# Swaps in an antibody Fv against the antitoxin YefM

The starting design was an antibody Fv, with a heavy chain (HC) and a light chain (LC), placed against the YefM antitoxin of Corynebacterium camporealensis. All structures and binding effects here were inferred by computation, not observed in experiments.

Target: MRTFTLAEASQTDLSDLVSYSEAGEVIALTRNGSTVAEIVPAAEMAQLRRTCKLLHDATLTLGRMATDSGARTELDDVITSLGLNRNELEAELNDELAER

Starting design: VH: QVQLPESGPRLVKPSETLSLTCSVSGESVSSPGLAWTWIRQHPGKGLEWIGNIYSNGGTAYSPSLKTRLTISIDTSKNQFYLRLNSATAADTAVYYCARGIRIQEGPLSRFFIMDVWGQGTTVTVSS VL: DIVMTQSPLSLPVTPGEPASISCRSSQSLLDTYGYNVLDWYLQKPGQSPQLLIYLASNRASGVPDRFSGSGSGTYFTLKISRVEAEDVGVYYCMQHHFRHDTFGQGTKVEIK

Predicted starting complex, target first:
């Protein structure tokens, strides 16, 4: 992550800031020593949004299964109805459940 | 396995252009998520960052050198270059190239670290 | 401009003893996500610099356990728990938190 004050950013060519972002760096903009905004690669922001939506939908589904004791819906049916991929979810879950 | 030999003239006359080549092997200069860096070391002194070029052609330059400095990349030769116009004796140094590799610590938490360095080449600016 | 100040600039050591090098930055290197954006490099005599520590405390691949980094914000420390003869050289801290990279002046470690 590269940090610019607002003054530094206003004095920097936009093409330079874009080059940092396109290279996969995050640009932090500061006011009075505090980060107030970030410039991020558009493709990586889109991926983050997709991941957040998947997690949000999965959390709601698991919460409904927990409160609906005796849920009749198989996990595979729920995964399919949400348009999710079981292999991807299992890979993420296995990484989180890896014993420490 | 990744190697970054520097090459170019070892003697440069004052006011002429200092030009160096970093030849990259074991990795493509166009591989995404990499930064290609020039660093120099004046005689008996410490390290000084010169600038980066990213695989997309974007550049970042040291403010003290920016007005004289060009860093460029040639994907067909798998090389990147340093060009420093109007050389003076103060530009006498050992010049290193280095690879910046991206490390991912979490979402939007990425950093570039210089994990591979060339062997260095000495450039003397003298009449 | 960020100033990186190392101390000491020269460090004579006896093999088997611990060593400690400090690095101070003129501004905090702690980013919004809690990472200290500071690396340590070693330049052995006649060699190119090599990465030792990244993000204040992470050892680079192949770096022995006797090297450790610590610190946060404006003050950082590199420690060698038991100095070996091959540890001689110049140690540099480097910040890459701000828009331009900055090295410290270096600390020369040599055998007494």

Numbering runs sequentially along each chain, and residues without an HC or LC label belong to the target.

LC His97, Phe98 and Arg99 in CDR-L3 lay along the target's first strand, hydrogen bonding to Arg2 and Thr3, while LC Asp101 paired with Arg2. CDR-L1 reached Met1, Thr35 and Glu38. CDR-H2 covered Tyr20, Ala23 and Glu25, and CDR-H3 stretched across Gly24, Val40, Glu44 and Leu48. Each design was compared with the parent, the best design up to that point.

## HC R102K+P107N

With HC R102K+P107N in place, predicted binding was about the same as for the parent, which was kept. In CDR-H3, HC Lys102 only grazed Gly24, much as the arginine had. HC Asn107 gave up the proline's packing on Leu48 for glancing contacts with Glu44, Gln47 and Thr51. LC Arg99 lost its bond to Thr12 but paired with Glu8, so losses and gains may have cancelled.

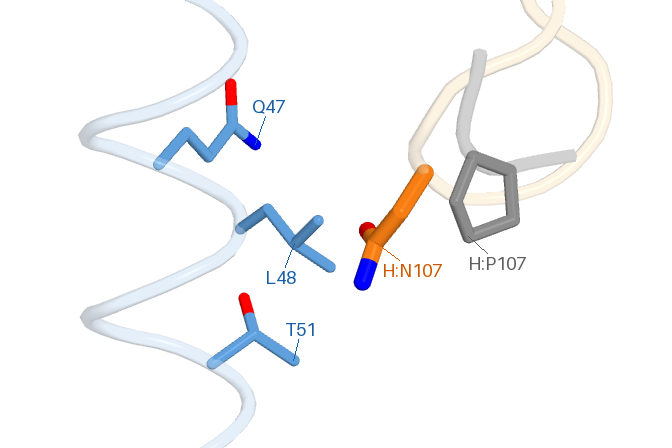
HC P107N near Gln47, Leu48 and Thr51, with the old side chain gray, the new one orange and target residues blue. Dashes in these pictures mark polar contacts in a single prediction; the discussion ignores those that don't recur across predictions.

## HC G58L + LC T32N

The binder was modified through HC G58L + LC T32N, and its predicted affinity rose, making this the new parent. In CDR-H2, HC Gly58 had hardly reached Ser19, whereas leucine packed against Asp16, Ser19 and Tyr20. In CDR-L1, LC Asn32 kept the hydrogen bond to Thr35 and added one to Glu38. Either the added surface or the polar amide could have helped.

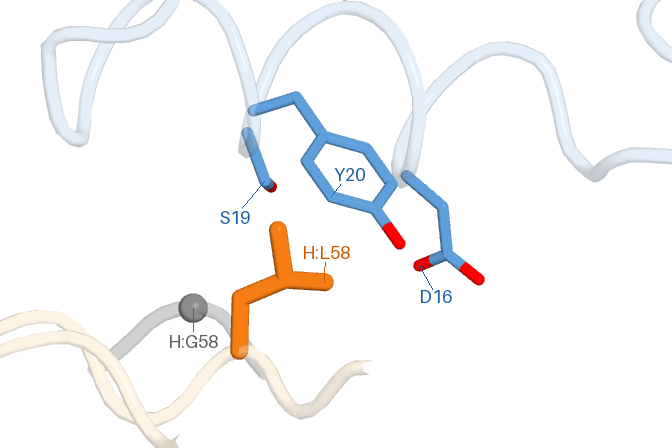
HC G58L beside Asp16, Ser19 and Tyr20.

## HC G33D+N56D

Carrying HC G33D+N56D, the binder was predicted to bind less readily, and the swaps were dropped. No reliable pose emerged. HC Gly33 in CDR-H1 had brushed Ala23, while HC Asn56 in CDR-H2 had packed on it and hydrogen bonded to the Ser19 backbone. Aspartate cannot donate that kind of bond, and added negative charge may be unwelcome near Glu22.

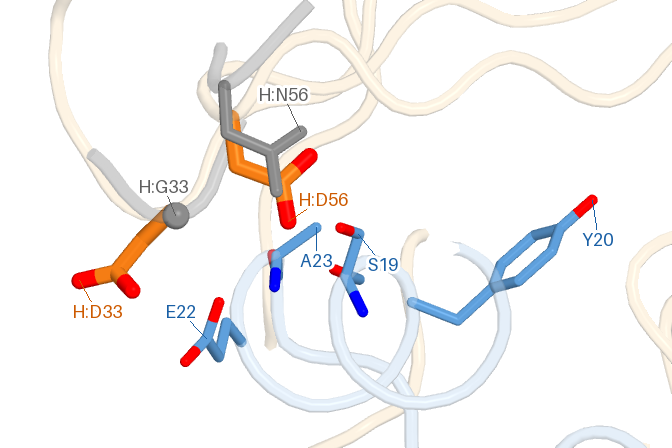
HC G33D+N56D laid onto the parent's pose, near Ser19, Tyr20, Glu22 and Ala23.

## HC F112L + LC D101N

With HC F112L + LC D101N, modelled binding was weaker, and the parent stayed. The variant could not be placed with confidence. In the parent, the HC Phe112 ring lay on Gly24 and Glu25, and LC Asp101 formed a salt bridge with Arg2. Leucine lacks the flat face and asparagine the charge, and either loss could have been responsible.

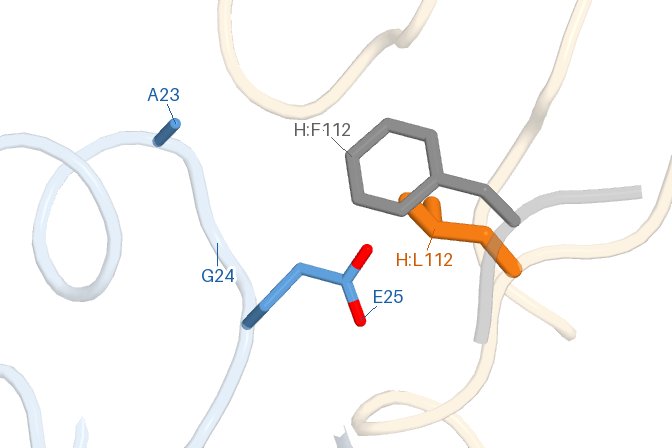
HC F112L beside Ala23, Gly24 and Glu25.

## LC R99V

LC R99V made predicted affinity fall sharply and was rejected. LC Arg99 had bonded backbone to backbone with Thr3 and packed on Phe4; the valine design had no dependable pose. Valine retains the same backbone groups, so the loss probably came from its short, branched side chain, which may miss Phe4 or disturb the loop.

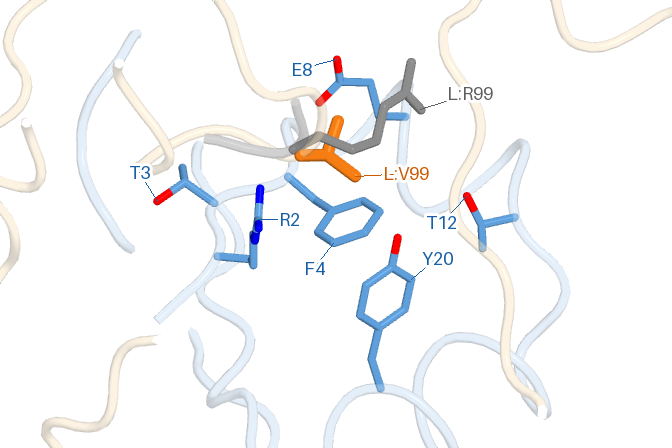
LC R99V among Arg2, Thr3, Phe4, Glu8 and Thr12.

## HC R110I+F111I

With HC R110I+F111I, the binder was expected to bind far less readily, and the parent was retained. Its placement became uncertain. HC Arg110 had hydrogen bonded to the Gly24 backbone and paired with Glu44, neither of which an isoleucine side chain can do. HC Phe111 had only skimmed Met1, but its ring may have supported CDR-H3.

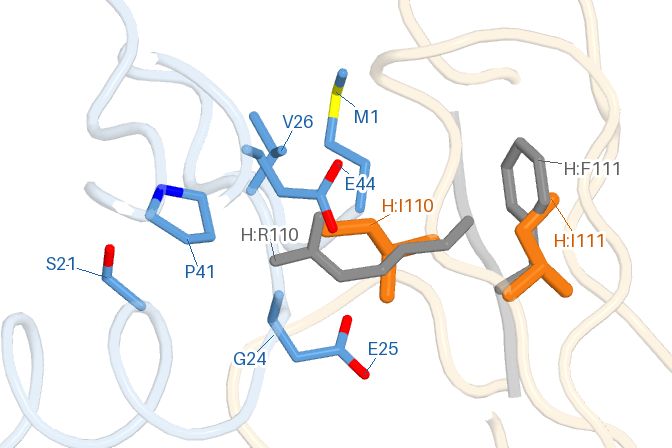
HC R110I+F111I near Met1, Gly24, Val26 and Glu44.

## HC L108R

With HC L108R in place, predicted binding was stronger, and this design became the parent. The CDR-H3 leucine had packed on Val40, Glu44 and Leu48. Arginine still lay against Glu44, but also formed salt bridges with Glu38 and Glu44 and hydrogen bonded to the Ile39 backbone. A long, positive side chain apparently suited this acidic patch better than a purely hydrophobic one.

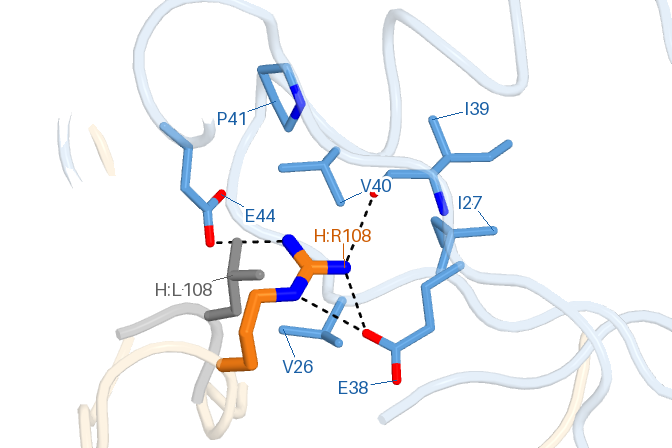
HC L108R among Glu38, Ile39, Val40 and Glu44.

## HC L58W + LC D101F

The swaps HC L58W + LC D101F lowered computed affinity steeply and were discarded. No trustworthy pose was found. Tryptophan may have been too bulky for the space HC Leu58 occupied against Asp16, Ser19 and Tyr20, while LC Phe101 could not form the salt bridge to Arg2.

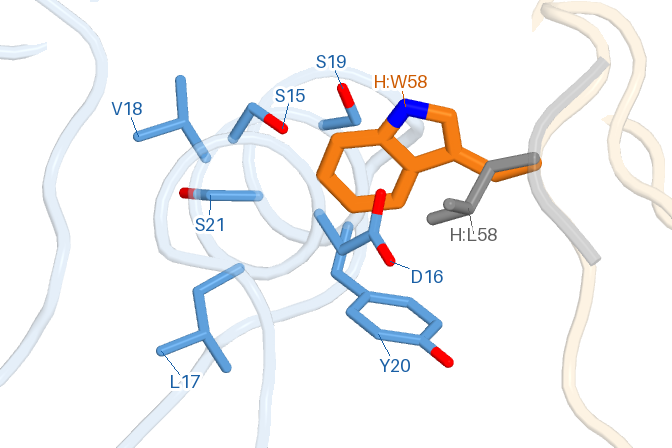
HC L58W laid onto the parent's pose, near Asp16, Ser19 and Tyr20.

## HC Y54V

Bearing HC Y54V, the binder was predicted to bind much less readily, so the parent stood. HC Tyr54 in CDR-H2 had packed on Tyr20, Ala23 and Glu25 and hydrogen bonded to Glu25. Valine has neither the reach nor the hydroxyl, which may explain why the model found no convincing pose.

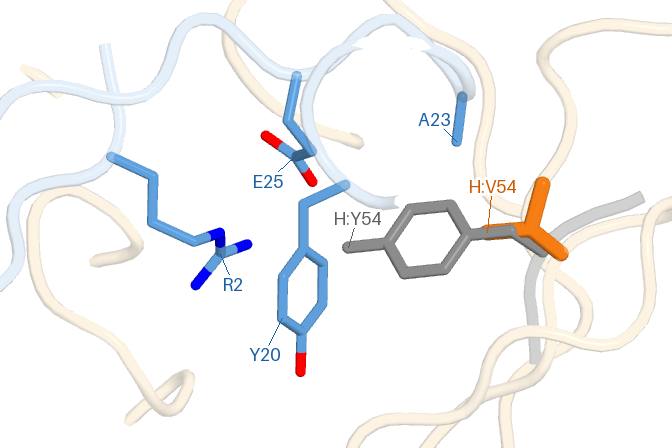
HC Y54V laid onto the parent's pose, near Tyr20, Ala23 and Glu25.

## LC V37I

With LC V37I, predicted binding stayed about level, and the swap was not adopted. Both side chains at this CDR-L1 position only brushed Met1, so the extra carbon seemed to add little. Elsewhere, HC Thr59 lost its backbone bond to Tyr20 and LC Asn32 its packing on Met1, without evident cost.

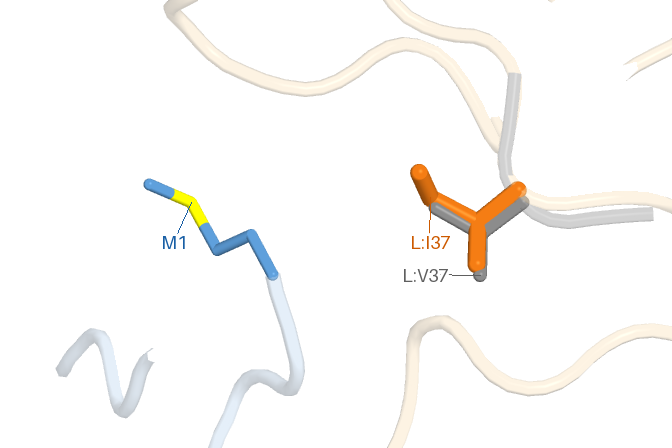
LC V37I next to Met1.

## HC N56G

The binder was altered by HC N56G, and its predicted affinity fell, leaving the parent in place. Glycine lost the hydrogen bond to the Ser19 backbone and made no lasting target contact, and HC Ala60 came off Tyr20. This lone swap suggested that the asparagine amide helped seat CDR-H2, consistent with the earlier aspartate design.

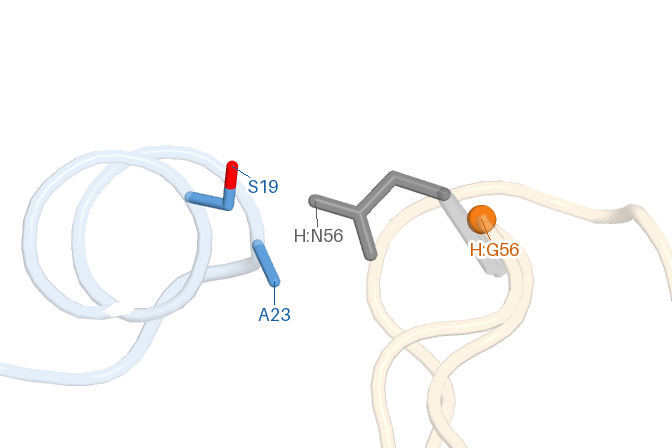
HC N56G beside Ser19 and Ala23.

## HC R108S + LC N32P

Given HC R108S + LC N32P, the binder was expected to bind far less readily, and both swaps were dropped. HC Ser108, short and neutral, lost the salt bridges to Glu38 and Glu44 and the bond to Ile39. LC Pro32 still packed on Thr35 but left Met1. Losing the charge pairs was a likely cause, although proline may also have strained CDR-L1.

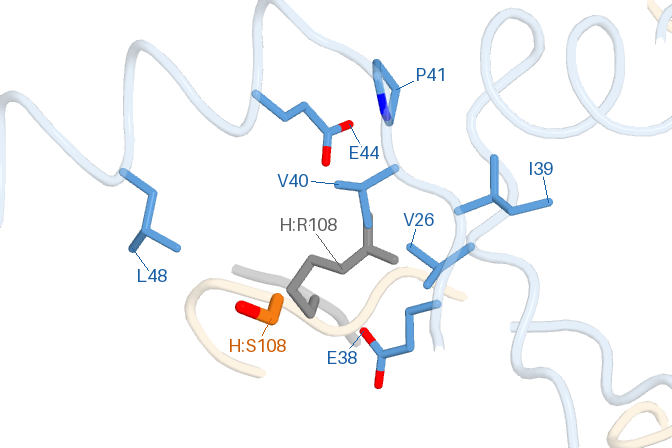
HC R108S near Glu38, Ile39, Glu44 and Leu48.

## HC N52R+G100L

With HC N52R+G100L in place, modelled binding was stronger, and this became the parent. Neither position had held a steady target contact, and HC Leu100 in CDR-H3 still had none. HC Arg52 in CDR-H2 packed on Arg2 despite their like charges. LC Arg99 gained a salt bridge to Glu8 but lost its backbone bond with Thr3. These contacts did not clearly explain the gain.

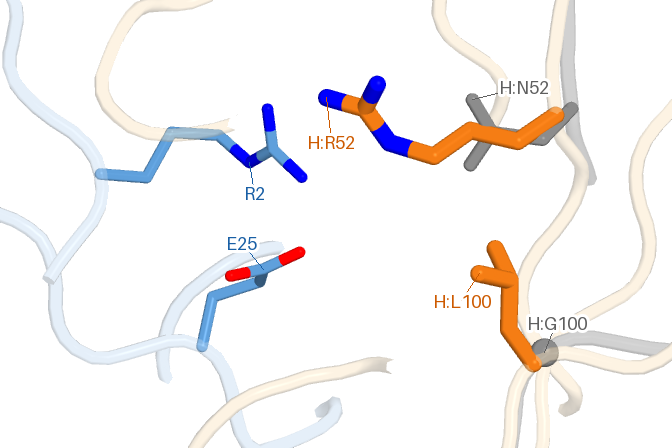
HC N52R+G100L with Arg2 and Glu25.

## HC Y54W+R110F

Through HC Y54W+R110F, predicted affinity dropped sharply, and the parent was kept. HC Trp54 preserved the packing on Tyr20, Ala23 and Glu25 but lost the hydrogen bond to Glu25. HC Phe110 bonded to Met1 through its backbone and packed on Glu44, giving up the salt bridge and the bond to Gly24. Aromatic bulk apparently could not replace the polar contacts at one or both sites.

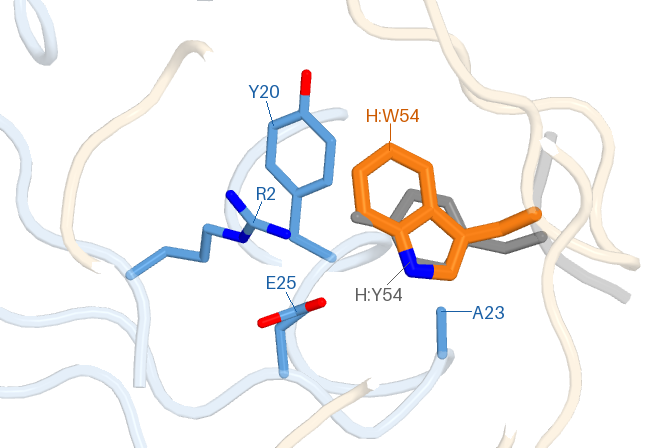
HC Y54W beside Tyr20, Ala23 and Glu25.

## HC F111G + LC D31N

Carrying HC F111G + LC D31N, the binder was predicted to bind much less readily, and the design was set aside. Direct contacts hardly changed: HC Gly111 still grazed Met1, and LC Asn31 still packed on it. However, HC Arg108 and HC Arg110 lost their bonds to the Ile39 and Gly24 backbones. Glycine may have loosened CDR-H3, though the lost CDR-L1 charge could also have mattered.

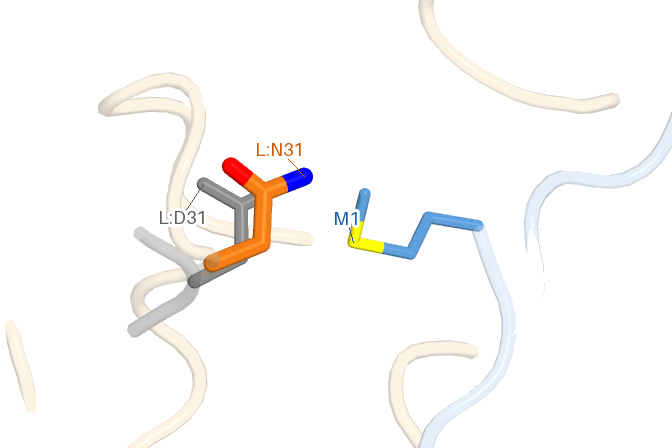
LC D31N next to Met1.

## HC L58A + LC H100F

With HC L58A + LC H100F, computed binding was stronger, and both swaps were carried forward. HC Ala58 released Asp16 but kept packing on Ser19 and Tyr20, so leucine's length seemed unnecessary. LC Phe100, like the histidine, made no persistent target contact. Its neighbour LC Arg99 regained the backbone bond with Thr3, perhaps through a better-shaped CDR-L3, but neither swap could be credited alone.

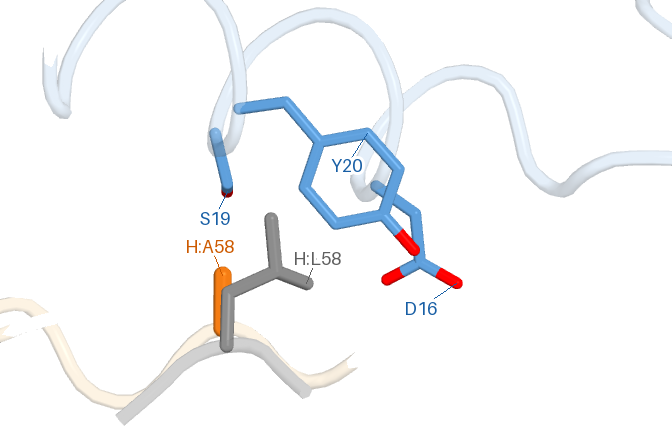
HC L58A beside Asp16, Ser19 and Tyr20.

## LC H97Y

The binder was modified through LC H97Y, and its predicted affinity held steady, so the parent remained. Tyrosine lost the histidine's hydrogen bond to the Met1 backbone but packed on Met1 and Thr3. The backbone bonds to Thr3 survived, which may be why either ring served.

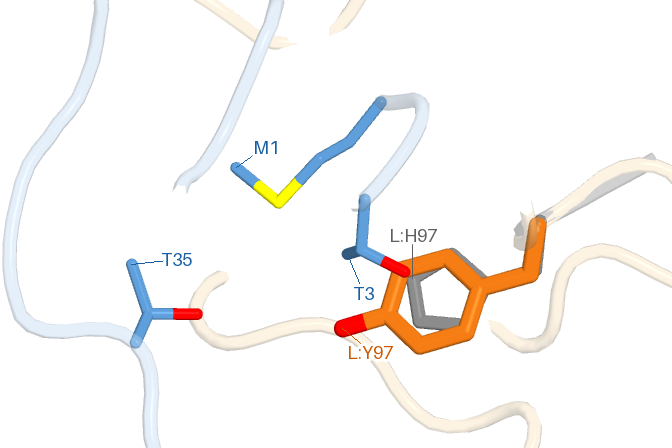
LC H97Y near Met1, Thr3 and Thr35.

## The final design and what the target favors

The best design carried HC N52R+G58A+G100L+L108R and LC T32N+H100F. It was predicted to bind far better than the start, with a confidently modelled interface.

Final design: VH: QVQLPESGPRLVKPSETLSLTCSVSGESVSSPGLAWTWIRQHPGKGLEWIGRIYSNGATAYSPSLKTRLTISIDTSKNQFYLRLNSATAADTAVYYCARLIRIQEGPRSRFFIMDVWGQGTTVTVSS VL: DIVMTQSPLSLPVTPGEPASISCRSSQSLLDNYGYNVLDWYLQKPGQSPQLLIYLASNRASGVPDRFSGSGSGTYFTLKISRVEAEDVGVYYCMQHHFRFDTFGQGTKVEIK

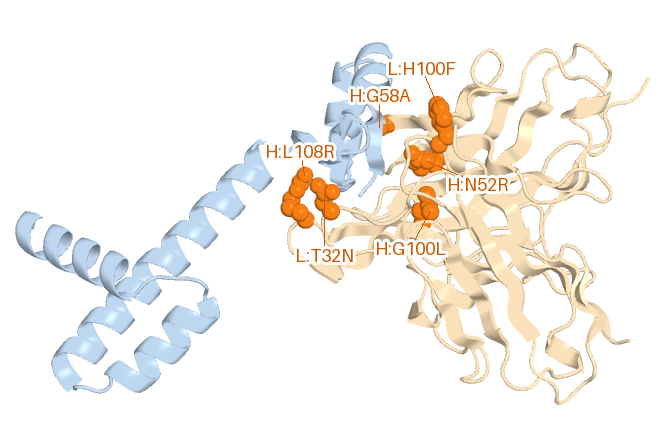
The whole final complex, target pale blue and binder pale orange, with side chains that differ from the start as orange spheres.

The predictions favored long, positive side chains at the acidic patch: HC Arg108 against Glu38 and Glu44, and HC Arg110 between Glu44 and the Gly24 backbone. Along the first strand, they favored backbone hydrogen bonds from CDR-L3, with arginine at LC 99 reaching Phe4 and Glu8, and either histidine or tyrosine at LC 97. Around Ser19 to Glu25, they favored tyrosine's ring and hydroxyl at HC 54, an amide at HC 56, and a small or medium aliphatic side chain at HC 58.

The clearest swaps to avoid were valine at HC 54 or LC 99 and glycine at HC 56, each tested alone. Paired swaps also argued, less directly, for keeping LC Asp101 opposite Arg2 and the rings of HC Phe111 and HC Phe112, and against tryptophan at HC 58, proline at LC 32 or added acids near Glu22.